# A nanobody against the active-site face of thioredoxin

A tryptophan sits just ahead of the two cysteines that thioredoxin uses to reduce disulfides, offering a binder a broad aromatic surface. Here the target is the thioredoxin of an Omnitrophica bacterium, and the binder is a nanobody. All structures and outcomes below are computed, so treat them as plausible but untested by experiment.

Target sequence: MEKKLTGENFETEVIDSQTPVLVDFWAPWCGPCKMISPYIEELAKEYEGRLKVCKLSVDDAPEIATKYTIMSIPALMIFKEGKVMEKRAGAIGKSELEKFIRPYVA

Starting nanobody: QVQLQESGGGLVQSGGSLRLSCAASRNISTNFWMGWYRQAPGNQRELVASILGGDTTNYVDSVKGRFTISRDIAENTVYLQMNSLNPEDTAVYYCKGAEITVYGATLYWGKGTQVTVSS

Here is the predicted structure of the unmutated complex.
Amino acid sequence: MEKKLTGENFETEVIDSQTPVLVDFWAPWCGPCKMISPYIEELAKEYEGRLKVCKLSVDDAPEIATKYTIMSIPALMIFKEGKVMEKRAGAIGKSELEKFIRPYVA
Amino acid sequence: QVQLQESGGGLVQSGGSLRLSCAASRNISTNFWMGWYRQAPGNQRELVASILGGDTTNYVDSVKGRFTISRDIAENTVYLQMNSLNPEDTAVYYCKGAEITVYGATLYWGKGTQVTVSS
């Protein structure tokens, strides 16, 4: 299950996390964001315990989106030990999403 | 590649009205999402009104009935009509746009315009 991020919990849930974190930057009005959401939920269940999966609406926390230079959505970022390891923009299929995640959880 | 320019901010007395404009630098398709955010000193930036396409609008509860977002497609401009203003509406107002395709949405921010509502 994806964890909802806010400006109040971002540091605790992402920066301070002991496991790698996938952050899904999205918005409720973004059709392509919603198209990949089921794939992200499936992978969250598959990698439970090895990957923390979070989502951040650019409407709810625009200052964080600006801090990480999110210029388009959906955007996916992988954090490990508080550092950005990888970033990808654009809607992708489940196979490509898994390729994006796998190097950072194995 | 899209520049957004806000105008219409200023000082107004409580109970008054202002109209903010957000002009886009090029023709904007019907898949263009536009929103107005505001940020008061010491607070987080919050979305107050948005419009998608020609007529799909959303508002936060605190501005419902007082603010109206609208769009002039021919002028590539989105407006925020703000009526019955009170001091709690004082903030920098930012225009945000998103150009939506089948692959995603590209985000654009304006620079902000100050609205000050005096007692």

Numbering runs sequentially along each chain, without an antibody scheme. The tryptophan is target W29, and the starting nanobody packs against it with W33 from CDR1 and A98, I100, A105 and L107 from CDR3. The CDR3 backbone hydrogen-bonds to target M71, I73 and A91, while framework residues cover target D59 and P62.

Each candidate adds nanobody mutations to the parent, the best design so far, and is compared with it.

## A98D, I100L and Y103L

A98 and I100 pack against target W29, and Y103 shares a backbone hydrogen bond with target A91. The candidate is predicted to bind far more weakly and is dropped. No reliable pose emerges. Burying aspartate against an aromatic ring could be costly, though any of the mutations may contribute.

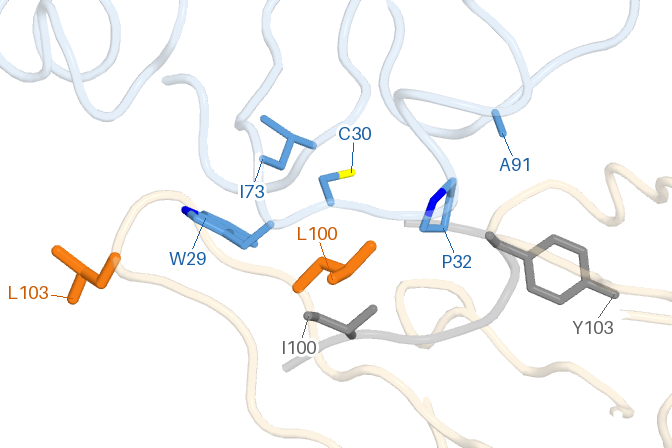
I100L and Y103L near target W29, P32 and A91, with old side chains gray, new ones orange and target residues blue. Throughout, dashed lines are the polar contacts of just the one model drawn; the text goes by what most predictions agree on, which may be fewer bonds.

## G104R and L107P

G104 grazes target P32, I73 and P74. L107 packs on target W29, M71 and I73, with a backbone hydrogen bond to M71. The pair is predicted to be very harmful, and the complex cannot be placed with confidence. Proline lacks an amide hydrogen and restricts the backbone, so it may disrupt the pairing with M71.

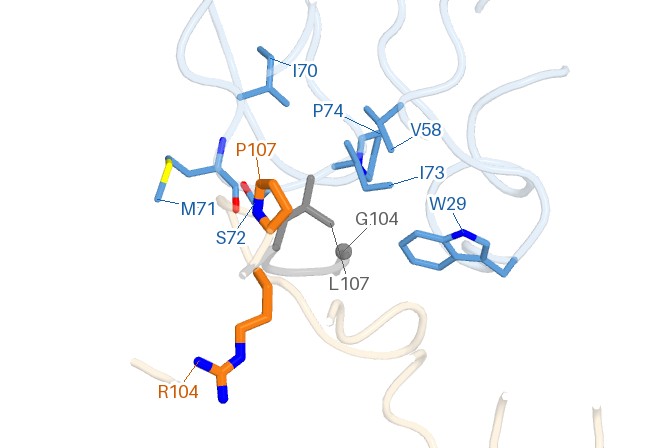
L107P and G104R laid onto the parent's pose, near target W29, M71, I73 and P74.

## V102F and L107W

V102 only brushes target P32, while L107 lies against target W29, M71 and I73. Weaker binding is predicted, so the parent stays. W107 spreads onto target V58, I70 and S72, and F102 skims target M35. However, the backbone bond to M71 disappears, as does the packing of nanobody W109 on target P62. The larger ring may push the chains out of register.

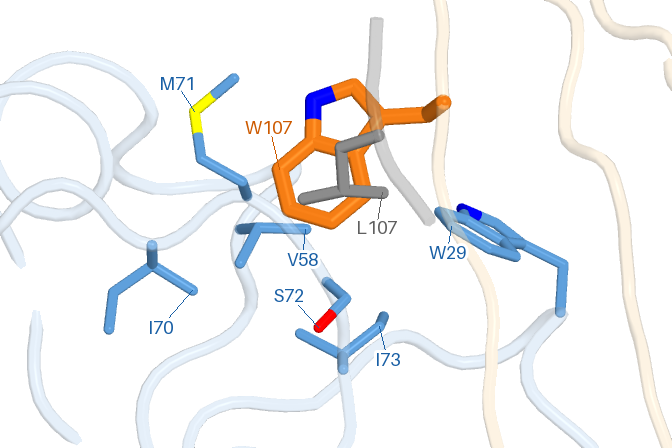
L107W among target W29, V58, I70, M71, S72 and I73.

## G53S, V102P and G104M

G53 in CDR2 has no lasting target contact, V102 brushes target P32, and G104 grazes target P32, I73 and P74. This candidate is predicted to bind more tightly and becomes the parent. M104 now packs on target G90, while P102 makes only light contact and S53 stays clear. A flexible methionine plausibly covers the surface that the target's glycine leaves open, but its contribution is not isolated.

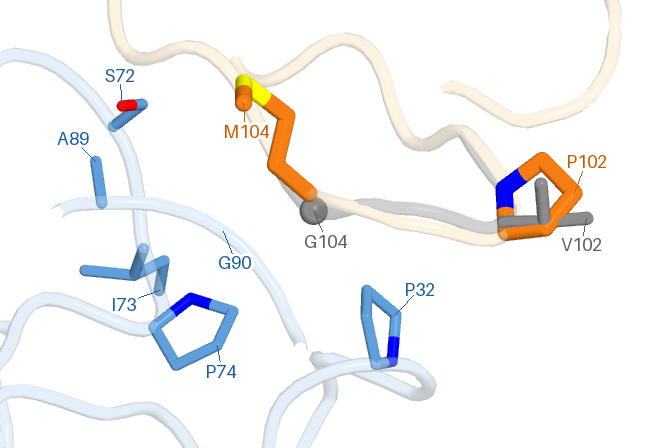
G104M and V102P near target P32, S72, P74 and G90.

## Y103H, A105G and T106W

Y103 and A105 form backbone hydrogen bonds with target A91 and I73, respectively. A105 also packs on target W29, and T106 lightly touches target M71 and S72. The mutations are predicted to be very harmful and are discarded. Both bonds survive and W106 packs on S72, but G105 loses W29. Removing alanine's methyl group may leave a gap and loosen the loop.

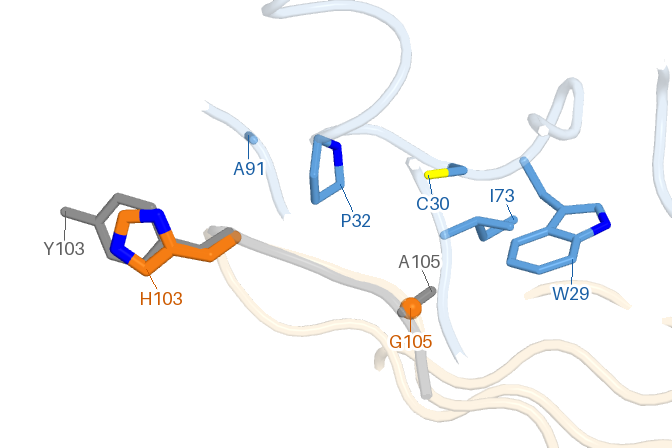
Y103H and A105G near target W29, I73 and A91.

## T101S, Y103W and T106I

T101 skims target P32, Y103 bonds to the backbone of target A91, and T106 grazes target M71 and S72. The set is predicted to be harmless, with no clear gain, and the parent is kept. Those contacts persist, and nanobody K96 adds a hydrogen bond to the backbone of target V58. Contacts that are light or made through the backbone probably leave some freedom in side chain choice.

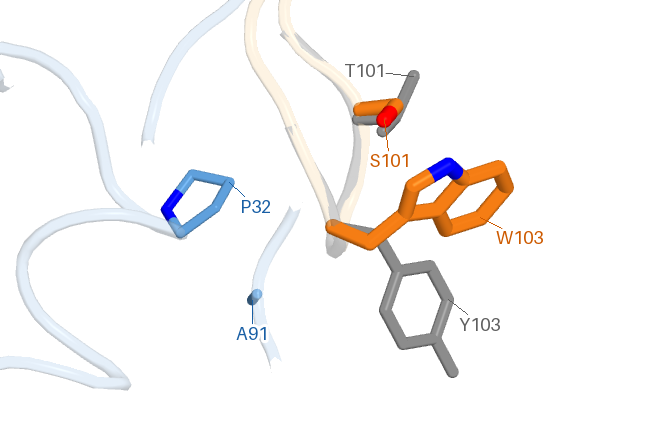
Y103W and T101S near target P32 and A91.

## W33L and M104Y

W33 packs on target W29, and M104 on target G90. The prediction is weaker binding, so neither mutation is kept. L33 still reaches W29, but Y104 merely brushes G90 and its surroundings. Leucine offers less surface than tryptophan, and a rigid ring may settle less well than methionine.

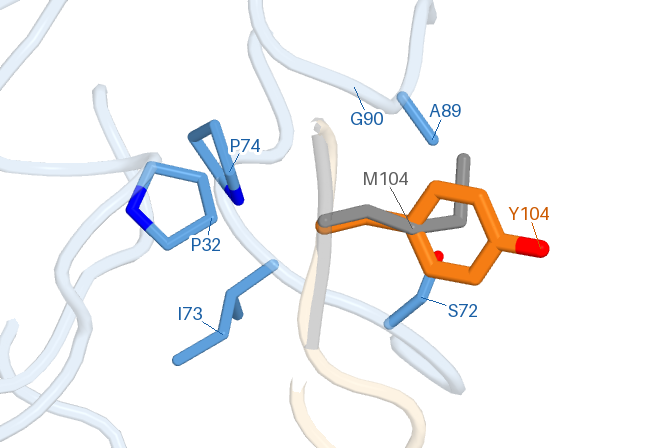
M104Y near target P32, S72, I73, P74 and G90.

## W33Y, P102G and M104G

W33 rests on target W29, P102 skims target P32 and M35, and M104 covers target G90. These mutations are predicted to be harmful, leaving the parent in place. Y33 keeps the W29 contact and nanobody L52 joins it, but the G90 packing is gone. The glycines may also make CDR3 more costly to order on binding.

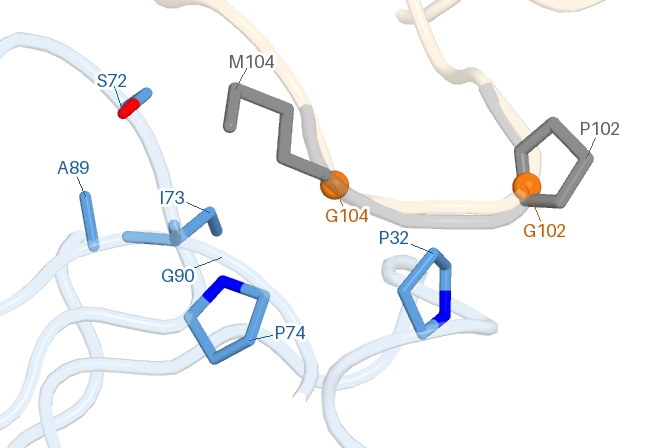
M104G and P102G near target P32, P74 and G90.

## I28L, D55G and T101D

I28 in CDR1 and D55 in CDR2 make no steady target contact, and T101 only grazes target P32. Together the mutations are predicted to be helpful, and the candidate becomes the parent. L28 and G55 remain clear of the target, and D101 still only grazes P32. These contacts do not explain the gain, which might come from loop shape.

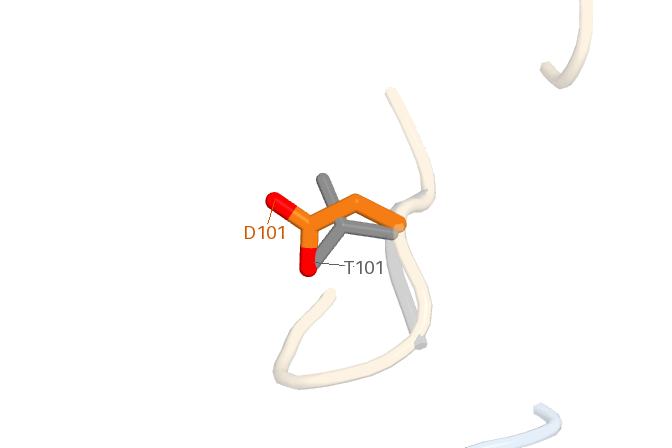
T101D, with no target residue close enough to draw.

## T30S, D101T and P102A

Nanobody T30 has no steady contact. D101 brushes target P32, and P102 skims target P32, M35 and A91. Predicted binding is about the same, and the parent stays. The new residues are similarly peripheral, although M104 loses packing that it makes on target S72 in the parent. Restoring threonine at no evident cost suggests that D101 is not essential.

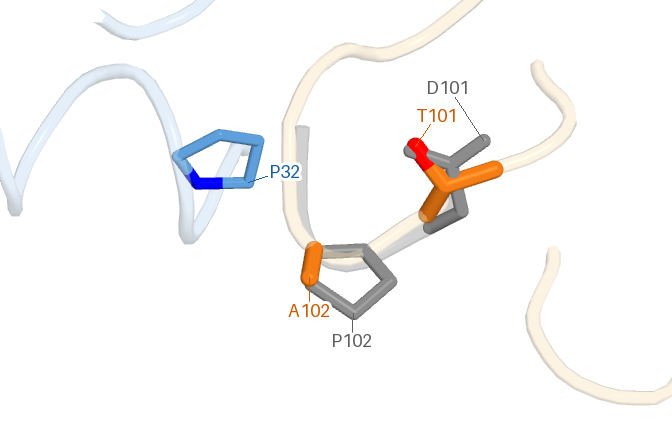
P102A and D101T near target P32.

## A98K and Y103F

A98 packs on target W29. In this parent, Y103 supplements its backbone bond to target A91 by packing on target G90 and A91 and hydrogen-bonding to the backbone of target A89. Much weaker binding is predicted, with no dependable pose, and the pair is dropped. Lysine may not fit the space alanine occupies, and phenylalanine lacks tyrosine's hydrogen-bonding hydroxyl.

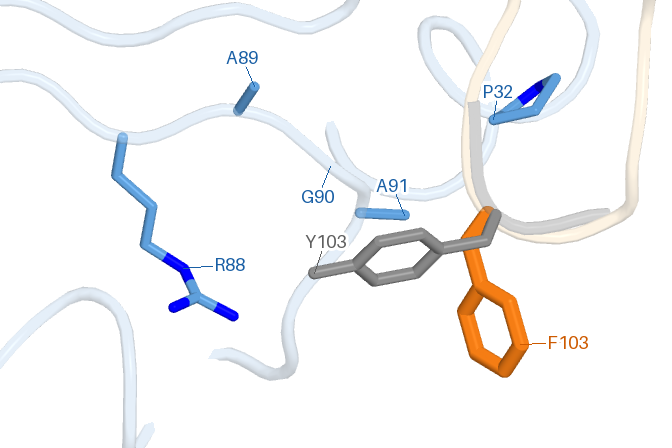
Y103F near target P32, A89, G90 and A91.

## W33F and A105K

Both W33 and A105 pack on target W29, and A105 also bonds to the backbone of target I73. The pair is predicted to be very harmful and is set aside. No trustworthy pose is found. A long, charged lysine probably fits poorly where the backbones meet, and the smaller ring at nanobody position 33 may add to the loss.

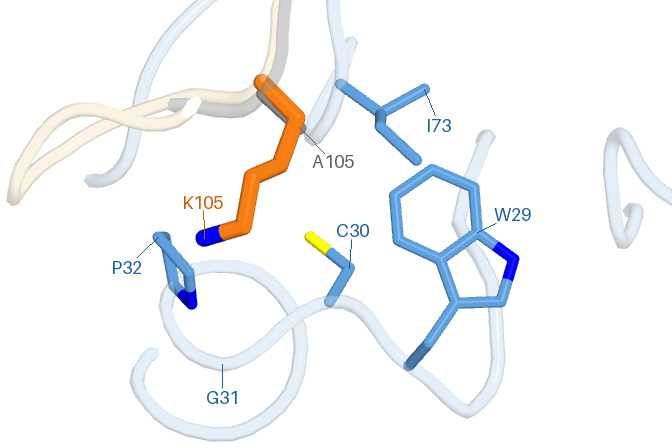
A105K near target W29, C30, P32 and I73.

## L28I, T30S and P102S

Nanobody L28 and T30 have no lasting target contact, while P102 brushes target P32, M35 and A91. The mutations are predicted to be harmless but bring no advantage, so the parent is retained. S102 makes the same light contacts. Neither L28 nor P102 appears indispensable, although each arrived in an improved candidate.

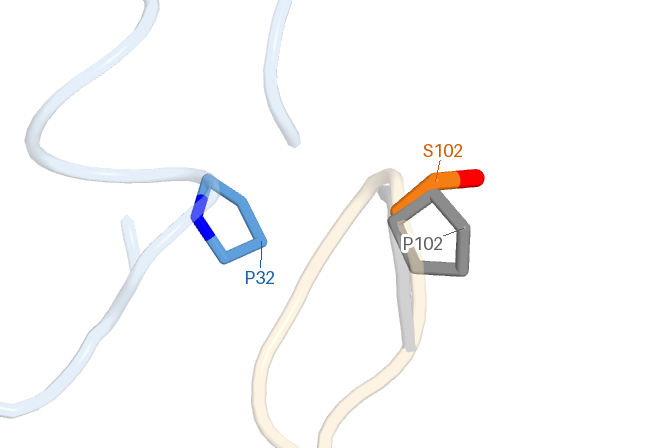
P102S near target P32.

## W33I, D101I and A105I

W33 and A105 lie against target W29, A105 bonds to the backbone of target I73, and D101 grazes target P32. The candidate is predicted to bind far more weakly and is discarded.

I105 keeps its bond and extends its packing to target C30 and P32, and nanobody K96 forms a salt bridge with target D59. Yet I100 loses target W29, and M104 loses target S72. The branched side chain at 105 may gain contacts by displacing its neighbors.

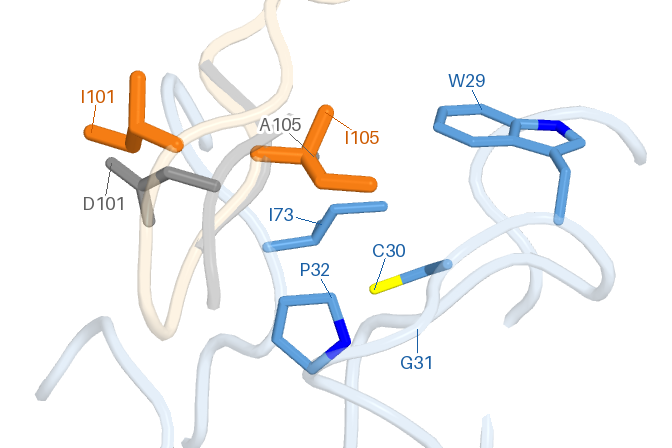
A105I and D101I near target W29, C30, P32 and I73.

## N31D and F32H

Nanobody N31 and F32, both in CDR1, have no steady target contact. Tighter binding is predicted, and this candidate becomes the parent. Neither new residue engages the target, and nanobody Y37 even loses its hydrogen bond to target D59. The contacts leave the gain unexplained, though an effect on the neighboring W33 is conceivable.

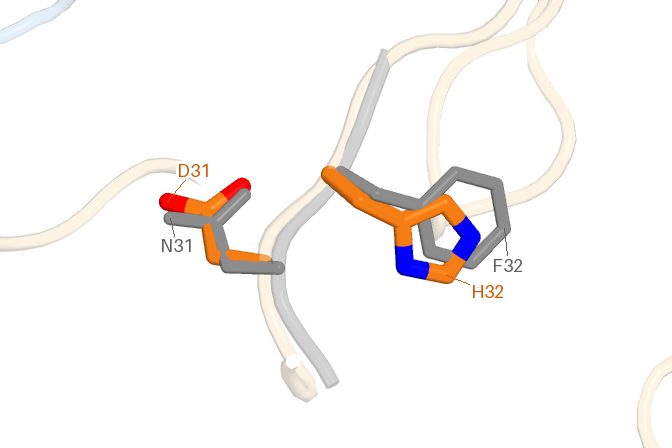
N31D and F32H, with no target residue close enough to draw.

## S29F and L52I

Nanobody S29 makes no lasting contact, and L52 lightly touches target W29. The pair is predicted to be harmful and is not kept. F29 stays clear of the target and I52 still only skims W29, so the contacts offer no explanation.

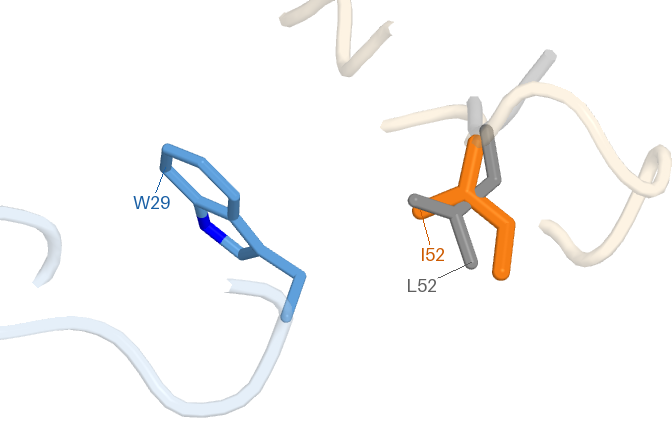
L52I beside target W29.

## A98I, M104F and L107I

A98 packs on target W29, and M104 on target S72 and G90. L107 packs on target M71 and I73 and bonds to the M71 backbone. The candidate is predicted to bind much more weakly, has no reliable pose, and is dropped. Acidic, basic and hydrophobic replacements for A98 have all accompanied a lost pose. That suggests a size limit, although other mutations were always present.

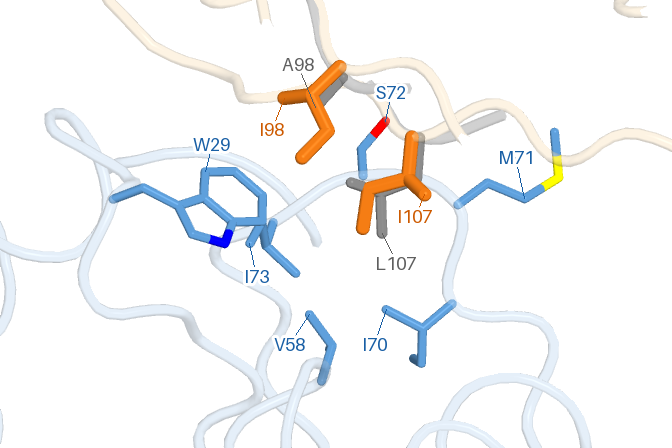
L107I and A98I near target W29, M71 and I73.

## L52F and Y103W

L52 grazes target W29, and Y103 makes its backbone bond to target A91. Predicted binding is weaker, so the parent stays. F52 packs on W29, W103 keeps the bond, and Y37 regains its hydrogen bond to target D59. However, Y37 loses packing on target P62, and A105 on target I73. Since Y103W was tolerated in an earlier parent, F52 may be shifting the fit.

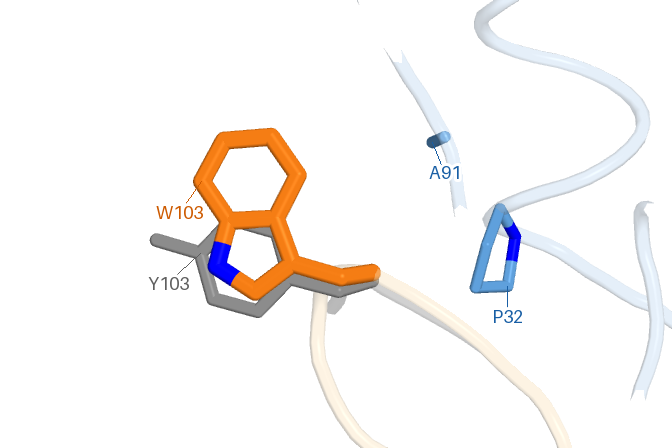
Y103W near target P32 and A91.

## W33Y, Y103H and M104I

W33 packs on target W29, Y103 bonds to the backbone of target A91, and M104 covers target S72 and G90. The set is predicted to be harmful and is not carried forward.

Those contacts persist, I104 adds target A89, L52 packs on W29, and Y37 and K96 gain polar contacts with target D59. But L47 loses D59, and A105 stops packing on target W29 and I73. The added contacts apparently cannot make up for a looser center.

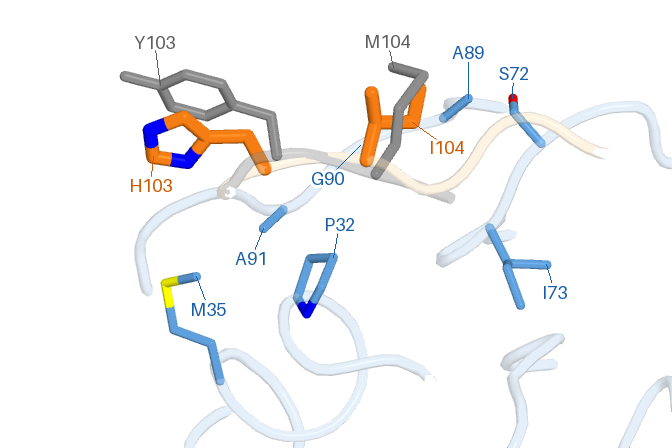
M104I and Y103H near target S72, A89, G90 and A91.

## What this target wants from a binder

The best design is the parent formed by N31D and F32H, which also carries I28L, G53S, D55G, T101D, V102P and G104M. It is predicted to bind far more tightly than the starting nanobody, and its modelled interface is confident.

Final nanobody: QVQLQESGGGLVQSGGSLRLSCAASRNLSTDHWMGWYRQAPGNQRELVASILSGGTTNYVDSVKGRFTISRDIAENTVYLQMNSLNPEDTAVYYCKGAEIDPYMATLYWGKGTQVTVSS

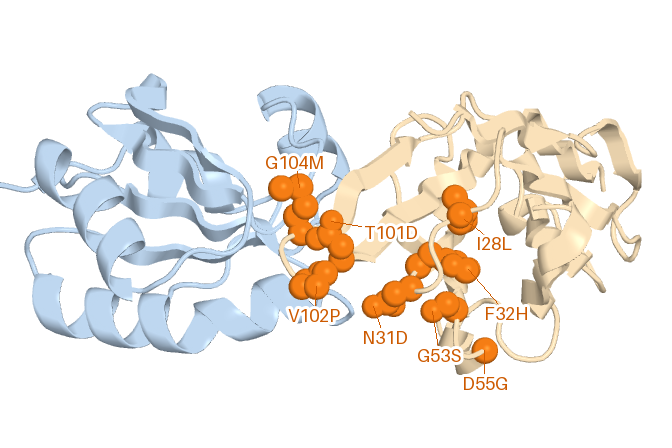
The final complex, with the target pale blue, the nanobody pale orange and side chains that differ from the start as orange spheres.

The predictions favor a close, nonpolar fit around target W29: a large tryptophan at nanobody position 33, isoleucine at 100, and small alanines at 98 and 105. They also favor keeping the backbone hydrogen bonds from Y103, A105 and L107 to target A91, I73 and M71, respectively. Leucine fares best at 107, and flexible methionine at 104, over target S72 and G90.

The framework completes the interface, with Y37, R45 and W109 on target P62, L47 on target D59, and a hydrogen bond from the R45 backbone to target E63. Nanobody positions 101 and 102 appear to accept several small or polar residues, and mutations away from the interface can bring predicted gains.

The predictions argue against bulk or charge at 98 and 105, glycine at 105, a smaller residue at 33, and replacing L107. Because mutations always came in groups, these preferences are inferences. Throughout, extra contacts are a poor guide to predicted binding when they come at the expense of the central packing and backbone pairing.